An isoleucine midway along a β-strand marks the centre of this site on a bacterial plasmid stabilization protein. The binder is an 82-residue minibinder that lays its own first strand alongside. All structures here are computed, and every effect on binding is judged from those models, not measured.

Target sequence: MPYSIIYKLSAAKALREVHPADRKRIARAIEALAVTPRSPGAIQLAGGEGELRIRVGDYRIVSHIDDGTVLVLVLRIEHRVEAAPTSGARES

Starting binder: SDDDIYMLLIFPTKDGGRRYYKVTPRPIEKDGKPWVRFIIREINPDGPDEKEVGEVDAPAEELKSLKGFLKAMRQIPKILRQ

In silico complex, binder last:
């Protein structure tokens, strides 16, 4: 059953601010989540509520999948360079 | 401002197509408590037409958590199927 997709406000705004060519690629990748919400290349974020991160070119898309409501919530769209690892990413 | 504040919804249809909606939050009050009304408008990709198709109200306090936000959002597909 295909999932509904909702962009949170910040993600919708981020998508509108992306270069048109990249915007098209990102939108297609997000729309594919309606059929395949858990892509093979997705990374589950540690320590969170089970958010998934996928990569589209120079961007990362963070989503939350709710199977109970058949919904993918797009939380963030980030430029990969600007989303460099934080100090909280260390093991210790 | 209000003009640039909306969420985007992509709703799959039974025939394999998709419909697109803007979901605009508007603060309201019910019985003296803060609530949010989500106004759902269908987007026409061939023109500027937008058509309001429904509304969902939720207590503002519930929307502070992801669980409460999802509770409100799950009402939208039910409205759109009608």
């Amino acid at each position: 059953m295909p999932y509904s997709i909702i962009y949170k406000l910040s993600a919708a705004k981020a998508l509108r601010e992306v270069h048109p060519a990249d915007r098209k690629r990102i939108a297609r990748a997000i729309e594919a989540l309606a059929v395949t919400p858990r892509s093979p290349g997705a990374i589950q974020l540690a320590g969170g509520e089970g958010e998934l991160r996928i990569r589209v070119g120079d961007y990362r898309i963070v989503s939350h999948i709710d199977d109970g409501t058949v919904l993918v919530l797009v939380l963030r769209i980030e430029h990969r360079v600007e989303a460099a690892p934080t100090s909280g990413a260390r093991e210790s | 401002s209000d003009d640039d504040i909306y969420m985007l919804l992509i709703f799959p249809t039974k025939d394999g197509g998709r419909r697109y909606y803007k979901v605009t939050p508007r603060p309201i009050e019910k019985d003296g408590k803060p609530w949010v009304r989500f106004i759902i408008r269908e987007i026409n990709p061939d023109g500027p037409d937008e058509k309001e198709v429904g509304e969902v109200d939720a207590p503002a306090e519930e929307l502070k958590s992801l669980k409460g936000f999802l509770k409100a959002m799950r009402q939208i597909p039910k409205i759109l199927r009608q």

That isoleucine is the target's Ile6. On either side of it, target Ile5 and Tyr7 form backbone hydrogen bonds with binder Ile10 and Leu8, respectively. The binder's second helix lies across the target's sheet, reaching His64 and Leu73 there, while binder Asp4 and Tyr6 meet Arg16 on a target helix. Every edit is made to the binder and compared with the current lead, initially the starting design.

## Trial 1: L9N and F11L

In the binder's first strand, Leu9 rests against target Ile6, and Phe11 only grazes target Ser4. The L9N and F11L changes together seem to hurt predicted binding. The variant has no reliable placement on the target. A polar asparagine probably makes a poor partner for isoleucine, though either edit could be responsible.

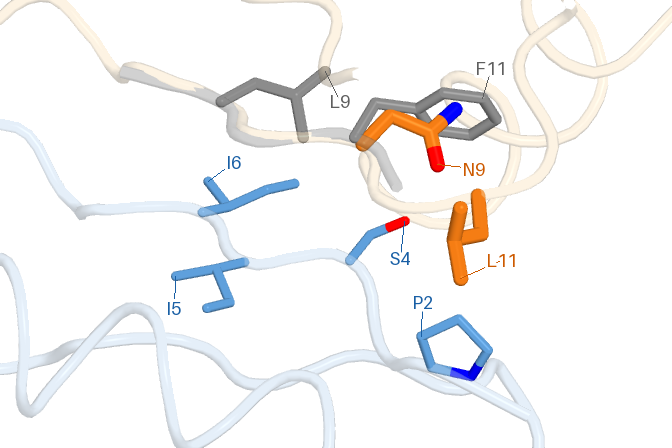
L9N and F11L laid onto the earlier design's pose, with old side chains gray, new ones orange, and target Pro2, Ser4, Ile5 and Ile6 blue. These views use one predicted model apiece and draw its polar contacts as dashes; the discussion ignores those that don't recur across predictions.

## Trial 2: P25W

Pro25, in the binder's second strand, touches target Leu9. Should P25W be made, recognition of the target is predicted to deteriorate. No dependable bound arrangement emerges, perhaps because an indole cannot fit where the compact proline ring sits.

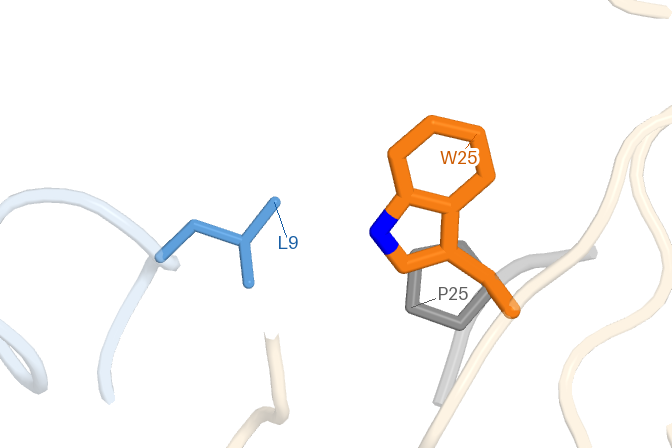
P25W laid onto the earlier design's pose, beside target Leu9.

## Trial 3: L9M and I10V

Binder Leu9 contacts target Ile6, while its neighbour Ile10 pairs with target Ile5 and leans on target Glu31. Modelled binding after L9M and I10V is worse than that of the current lead. The complex is too uncertain to read. Methionine may be too long, or valine may give up useful packing.

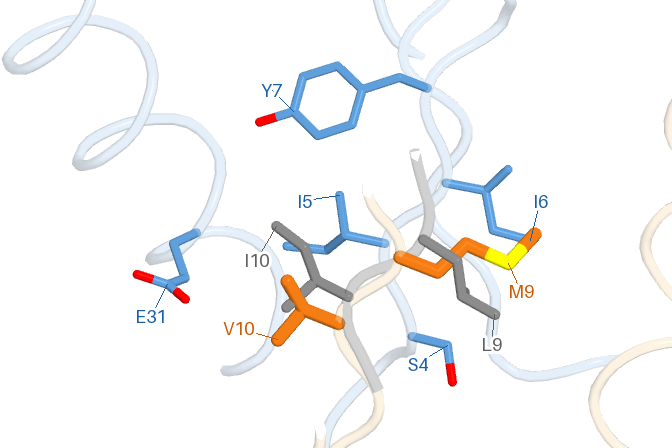
L9M and I10V with target Ser4 to Tyr7 and Glu31.

## Trial 4: L9W

This edit changes only binder Leu9, the partner of target Ile6. Were the binder to take on L9W, the expected result would be a loss of binding. The model finds no convincing way to dock it, which suggests that so large a ring keeps the paired strands apart.

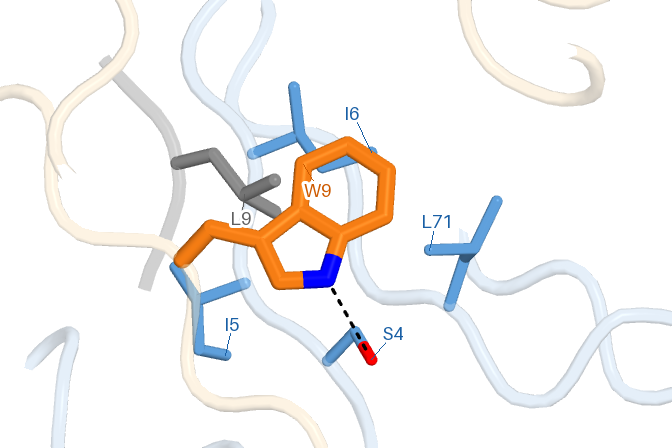
L9W among target Ser4, Ile5, Ile6 and Leu71.

## Trial 5: R18T and E42S

Arg18, in the binder's second strand, brushes target Glu31, and Glu42, in its third, makes no lasting contact with the target. For the variant with R18T and E42S, the predicted affinity declines. Its position on the target is unresolved. Losing a positive charge near the target's glutamate may matter, but the sparse original contacts explain little.

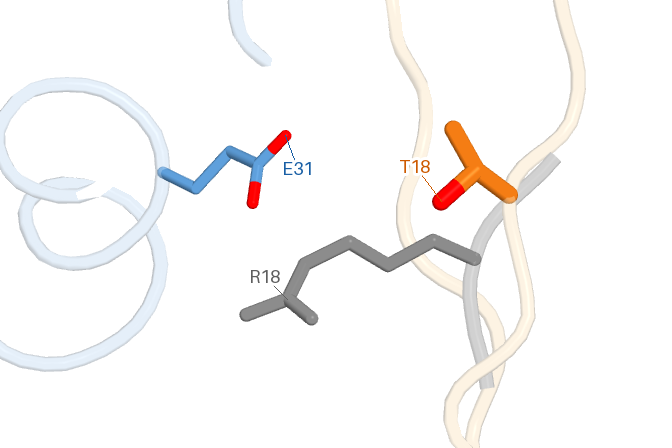
R18T beside target Glu31.

## Trial 6: L70K

Leu70, on the binder's second helix, covers target His64 and Leu73. The binder with L70K is expected to bind less avidly than the current lead. No trustworthy complex results, plausibly because a charged amine is costly to bury against this partly nonpolar patch.

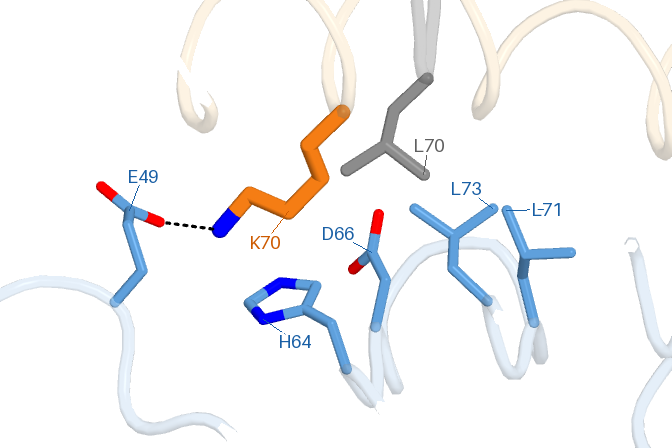
L70K with target Glu49, His64, Asp66, Leu71 and Leu73.

## Trial 7: L9V

Binder Leu9, lying against target Ile6, gives way to a smaller branched residue. The L9V change seems to help predicted binding greatly, and the variant becomes the current lead. Val9 keeps the same partner, while binder Arg74 now reaches target Asp66 and binder Ile76 reaches target Ile6. The smaller side chain probably relieves crowding and lets the helix settle onto the sheet, which would also account for tryptophan's poor showing.

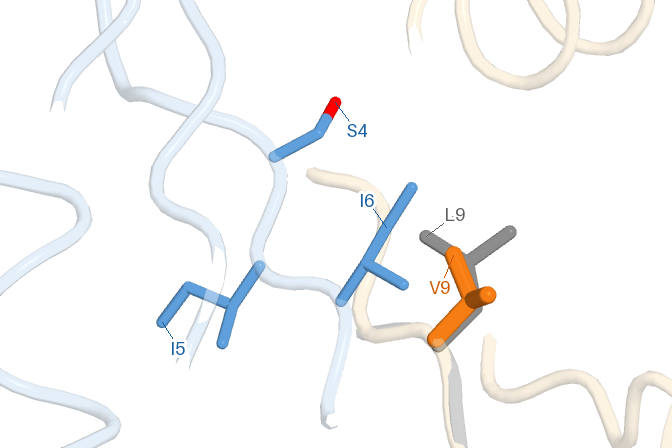
L9V against target Ser4, Ile5 and Ile6.

## Trial 8: P77L

Pro77 sits in the binder's second helix and touches target Ser4. Should P77L be made, recognition of the target is predicted to improve, so the edit joins L9V in the current lead. Leu77 spans target Ser4, Ile6 and Leu71. Binder Met7, Pro25 and Leu66 pick up contacts with target Tyr7, Leu9 and His64, respectively, while the two contacts gained in the previous trial lapse. Leucine likely fills a nonpolar hollow beyond proline's reach, and it also suits a helix better.

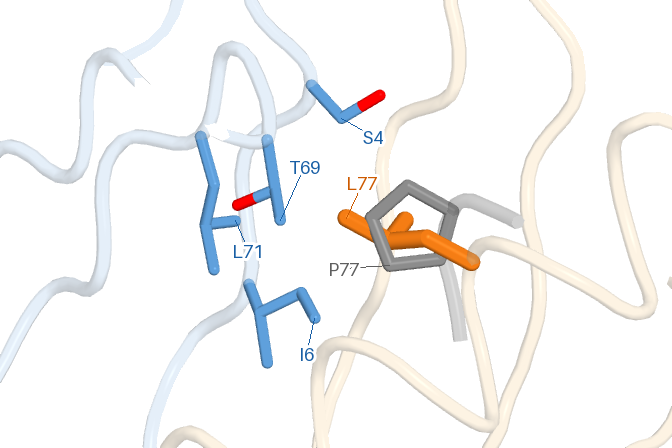
P77L with target Ser4, Ile6, Thr69 and Leu71.

## Trial 9: Y6F and F69R

Binder Tyr6 lies against target Arg16, and Phe69, on the binder's second helix, against target Lys8 and Leu73. Computed binding after Y6F and F69R is far worse than that of the current lead. The variant cannot be placed with confidence. Arginine may be repelled by the target's lysine, though the missing tyrosine hydroxyl could also contribute.

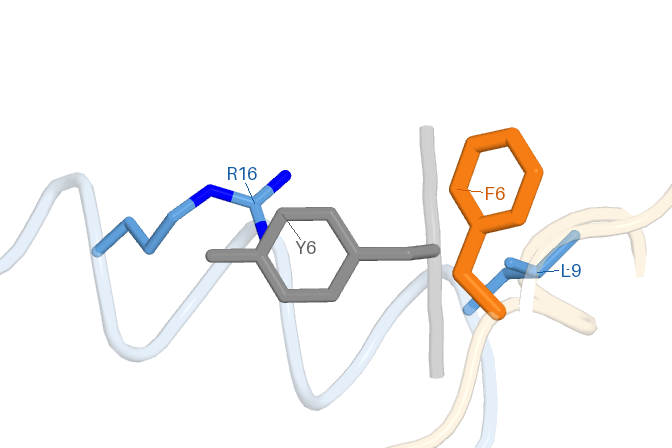
Y6F laid onto the earlier design's pose, near target Leu9 and Arg16.

## Trial 10: M7V

Met7, in the binder's first strand, stretches across target Tyr7, Lys8 and Leu9. Were the binder to take on M7V, the predicted result would be a large loss of binding. Val7 only skims target Ile6, Tyr7 and Leu9, and binder Tyr6 loses its packing against target Arg16. This position appears to need methionine's reach.

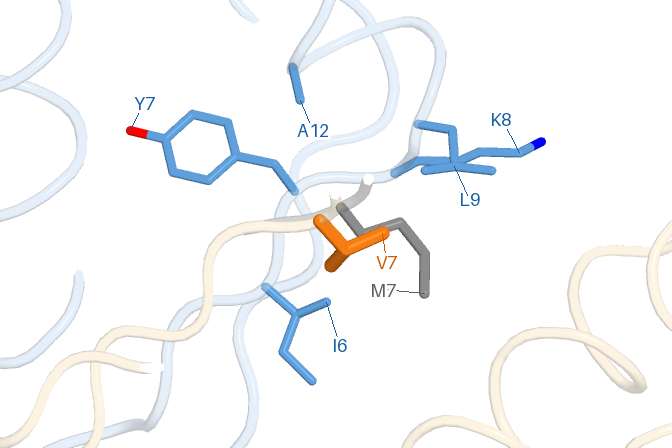
M7V with target Ile6 to Leu9 and Ala12.

## Trial 11: F69D and M73I

On the binder's second helix, Phe69 covers target Lys8 and Leu73, and Met73 meets target Ile6. For the variant with F69D and M73I, the modelled affinity declines. Asp69 forms a salt bridge with target Lys8, and binder Ile73 contacts target Leu73 instead of Ile6. Binder Ile10 gains packing against target Ile5, but binder Met7 and Leu77 slip from target Tyr7 and Ser4, respectively. The ion pair apparently fails to repay the lost packing, although the two edits cannot be separated.

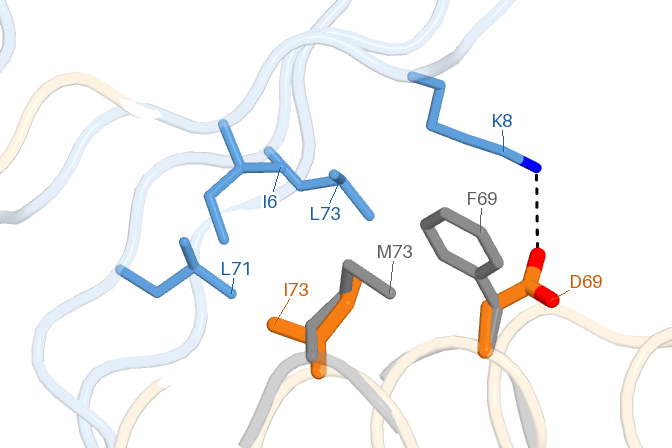
F69D and M73I with target Ile6, Lys8, Leu71 and Leu73.

## Trial 12: F11V and R18K

Binder Phe11 still just grazes target Ser4. Binder Arg18 by now lies against target Glu31, with a salt bridge and a hydrogen bond to its backbone. The binder with F11V and R18K is expected to bind more avidly than the current lead, and both edits are carried forward.

Val11 remains marginal, and Lys18 keeps only the salt bridge. New hydrogen bonds join binder Tyr20 to target Glu31 and binder Arg81 to target Ser4, and binder Ile10 packs against target Ile5. Valine's preference for strands may steady the pairing while lysine preserves the charge, but neither edit can be credited alone.

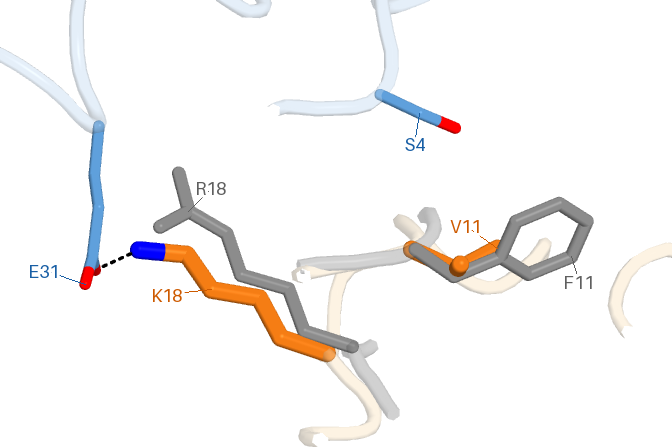
F11V and R18K with target Ser4 and Glu31.

## Trial 13: L77S

Binder Leu77 nestles among target Ser4, Ile6 and Leu71. The L77S change seems to hurt predicted binding severely. Ser77 hydrogen-bonds to target Ser4 but leaves the two nonpolar partners behind. Among other shifts, binder Arg74 gains a salt bridge to target Asp66, and binder Arg81 loses its bond to the backbone of target Thr69. The new polar contacts are probably a poor substitute for buried hydrocarbon.

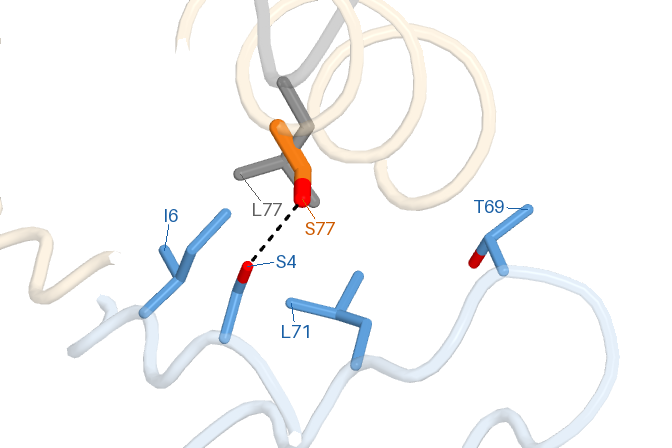
L77S near target Ser4, Ile6, Thr69 and Leu71.

## Trial 14: Y20N

Tyr20, in the binder's second strand, hydrogen-bonds to target Glu31. Should Y20N be made, recognition is predicted to continue essentially unaltered, and the current lead stays. Asn20 has no steady partner on the target, while packing shifts elsewhere, including a new contact between binder Leu8 and target Ala12. The hydrogen bond may be worth little, or those shifts may offset its loss.

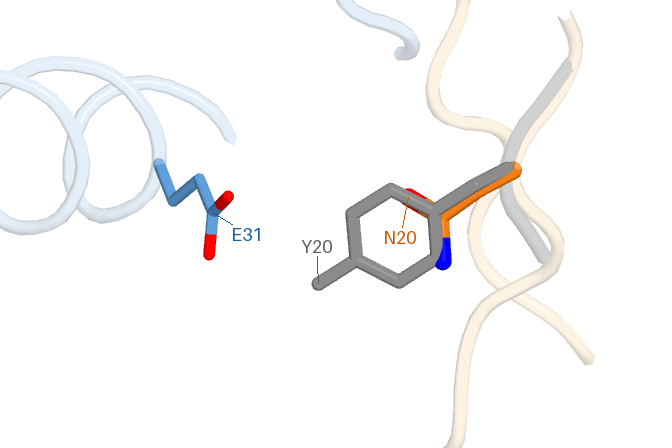
Y20N and target Glu31.

## Trial 15: L77F

An aromatic ring replaces binder Leu77 where it meets target Ser4, Ile6 and Leu71. Modelled binding after L77F is far worse than that of the current lead. Phe77 touches the same three residues, so the contacts do not explain the drop. The hollow may suit leucine's size and shape, with serine too small and phenylalanine too bulky.

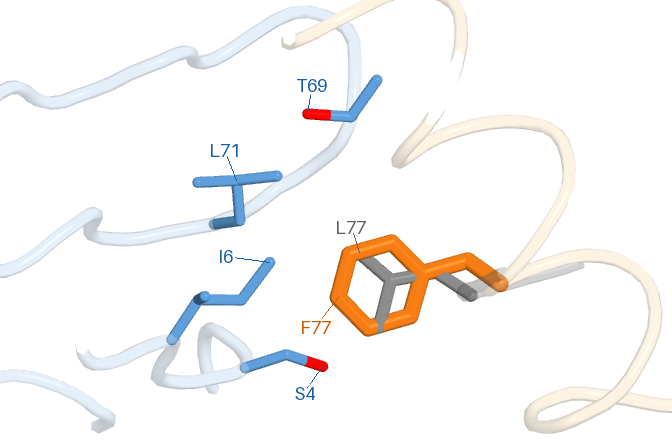
L77F among target Ser4, Ile6, Thr69 and Leu71.

## Trial 16: I5E

Ile5, in the loop before the binder's first strand, only brushes target Leu9 in the current lead. Were the binder to take on I5E, the expected result would be no real change in binding, and the edit is not kept. Glu5 lightly touches target Leu9 and Lys13, and the backbone hydrogen bond from binder Asp4 to target Arg16 disappears. The position seems peripheral enough to accept a charge.

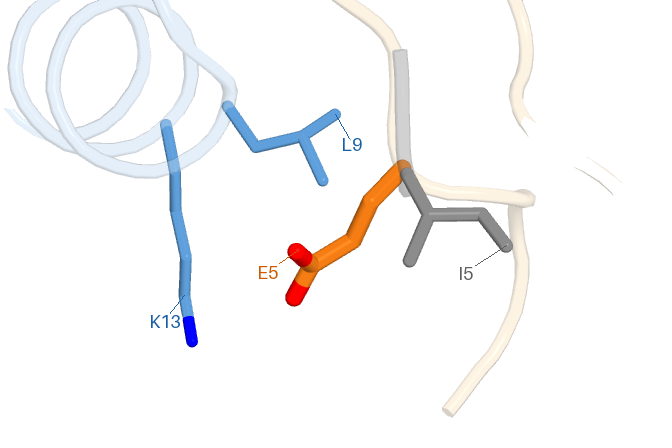
I5E near target Leu9 and Lys13.

## Trial 17: V9A

Binder Val9 sits against target Ile6. For the V9A variant, the predicted affinity holds about steady, and valine stays. Ala9 makes only faint contact with target Ile5 and Ile6. Avoiding bulk therefore appears to matter more here than tight packing does.

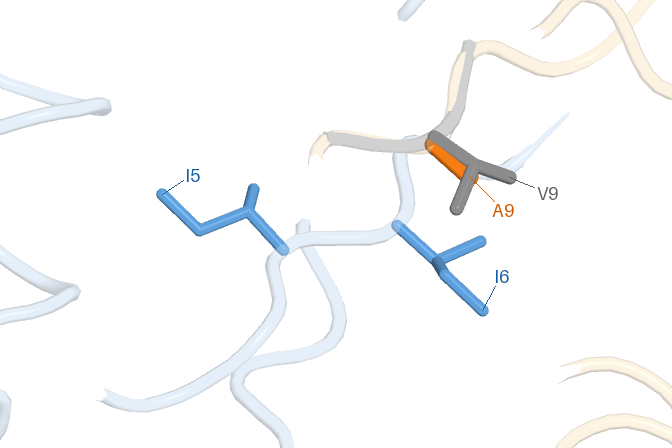
V9A beside target Ile5 and Ile6.

## Trial 18: L8V

Binder Leu8 packs against target Tyr7 and pairs with its backbone. The binder with L8V is expected to bind about as avidly as the current lead, which is retained. Val8 preserves both interactions, presumably because the hydrogen bond uses only main-chain atoms and valine still reaches the tyrosine.

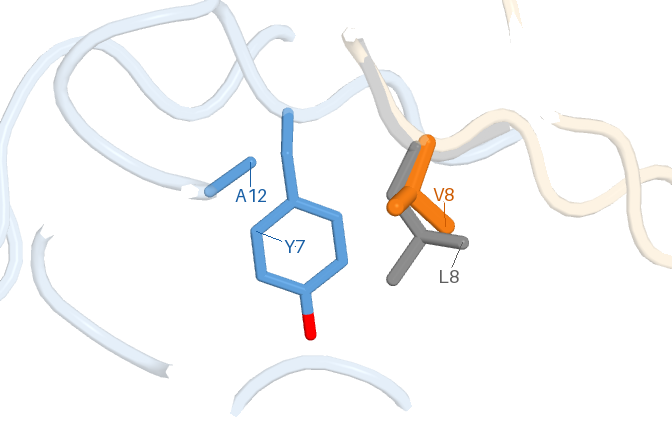
L8V with target Tyr7 and Ala12.

## Trial 19: R74Y

Arg74, on the binder's second helix, leans on Thr69 in a target loop. The R74Y change seems to do next to nothing to predicted binding and is not adopted. Tyr74 keeps that contact, while binder Leu70 trades target Asp66 for His64. A positive charge is apparently not required here.

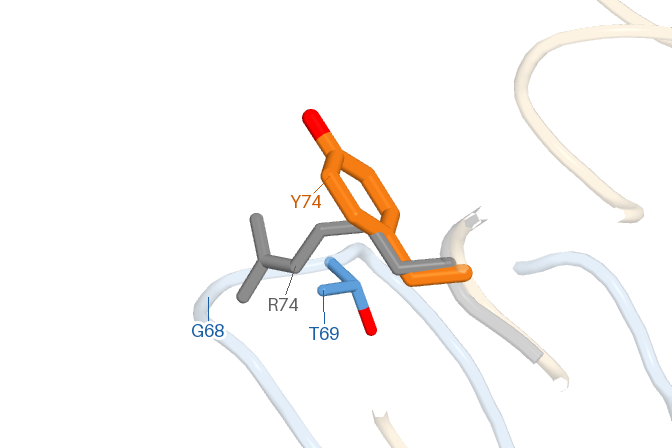
R74Y beside target Gly68 and Thr69.

## The best design

The best design overall is the lead from trial 12, carrying L9V, F11V, R18K and P77L. Its modelled interface is confident, and its predicted binding is far better than that of the starting design.

Final binder: SDDDIYMLVIVPTKDGGKRYYKVTPRPIEKDGKPWVRFIIREINPDGPDEKEVGEVDAPAEELKSLKGFLKAMRQILKILRQ

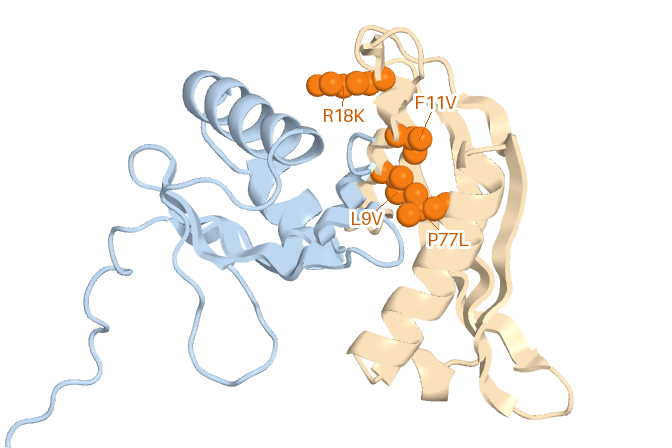
The whole final complex, with the target pale blue, the binder pale orange and the side chains that differ from the start as orange spheres.

## What this target wants

The predictions favour a binder strand paired with the backbone of target Ile5 and Tyr7, and a helix that closes over target Ile6, Leu71 and Leu73. Side-chain size gives the clearest guidance. Binder position 9 does best small and nonpolar, as valine or alanine, position 7 with the length of methionine, and position 77 with leucine. The models also favour keeping binder Pro25 and Leu70, and probably Phe69 and Met73, which change only in paired edits.

At the rim, the best design sets binder Asp4 and Tyr6 against target Arg16, binder Lys18 against target Glu31, and binder Arg81 against target Ser4, though no trial isolates their worth. Binder positions 5, 8, 20 and 74 each tolerate the one substitution tried.

The predictions argue against bulk at binder positions 9 and 25, a short side chain at 7, lysine at 70, and serine or phenylalanine at 77, with weaker evidence against charge at 69. Where a variant gives up nonpolar packing on the target's sheet for a salt bridge or hydrogen bond, its predicted binding falls.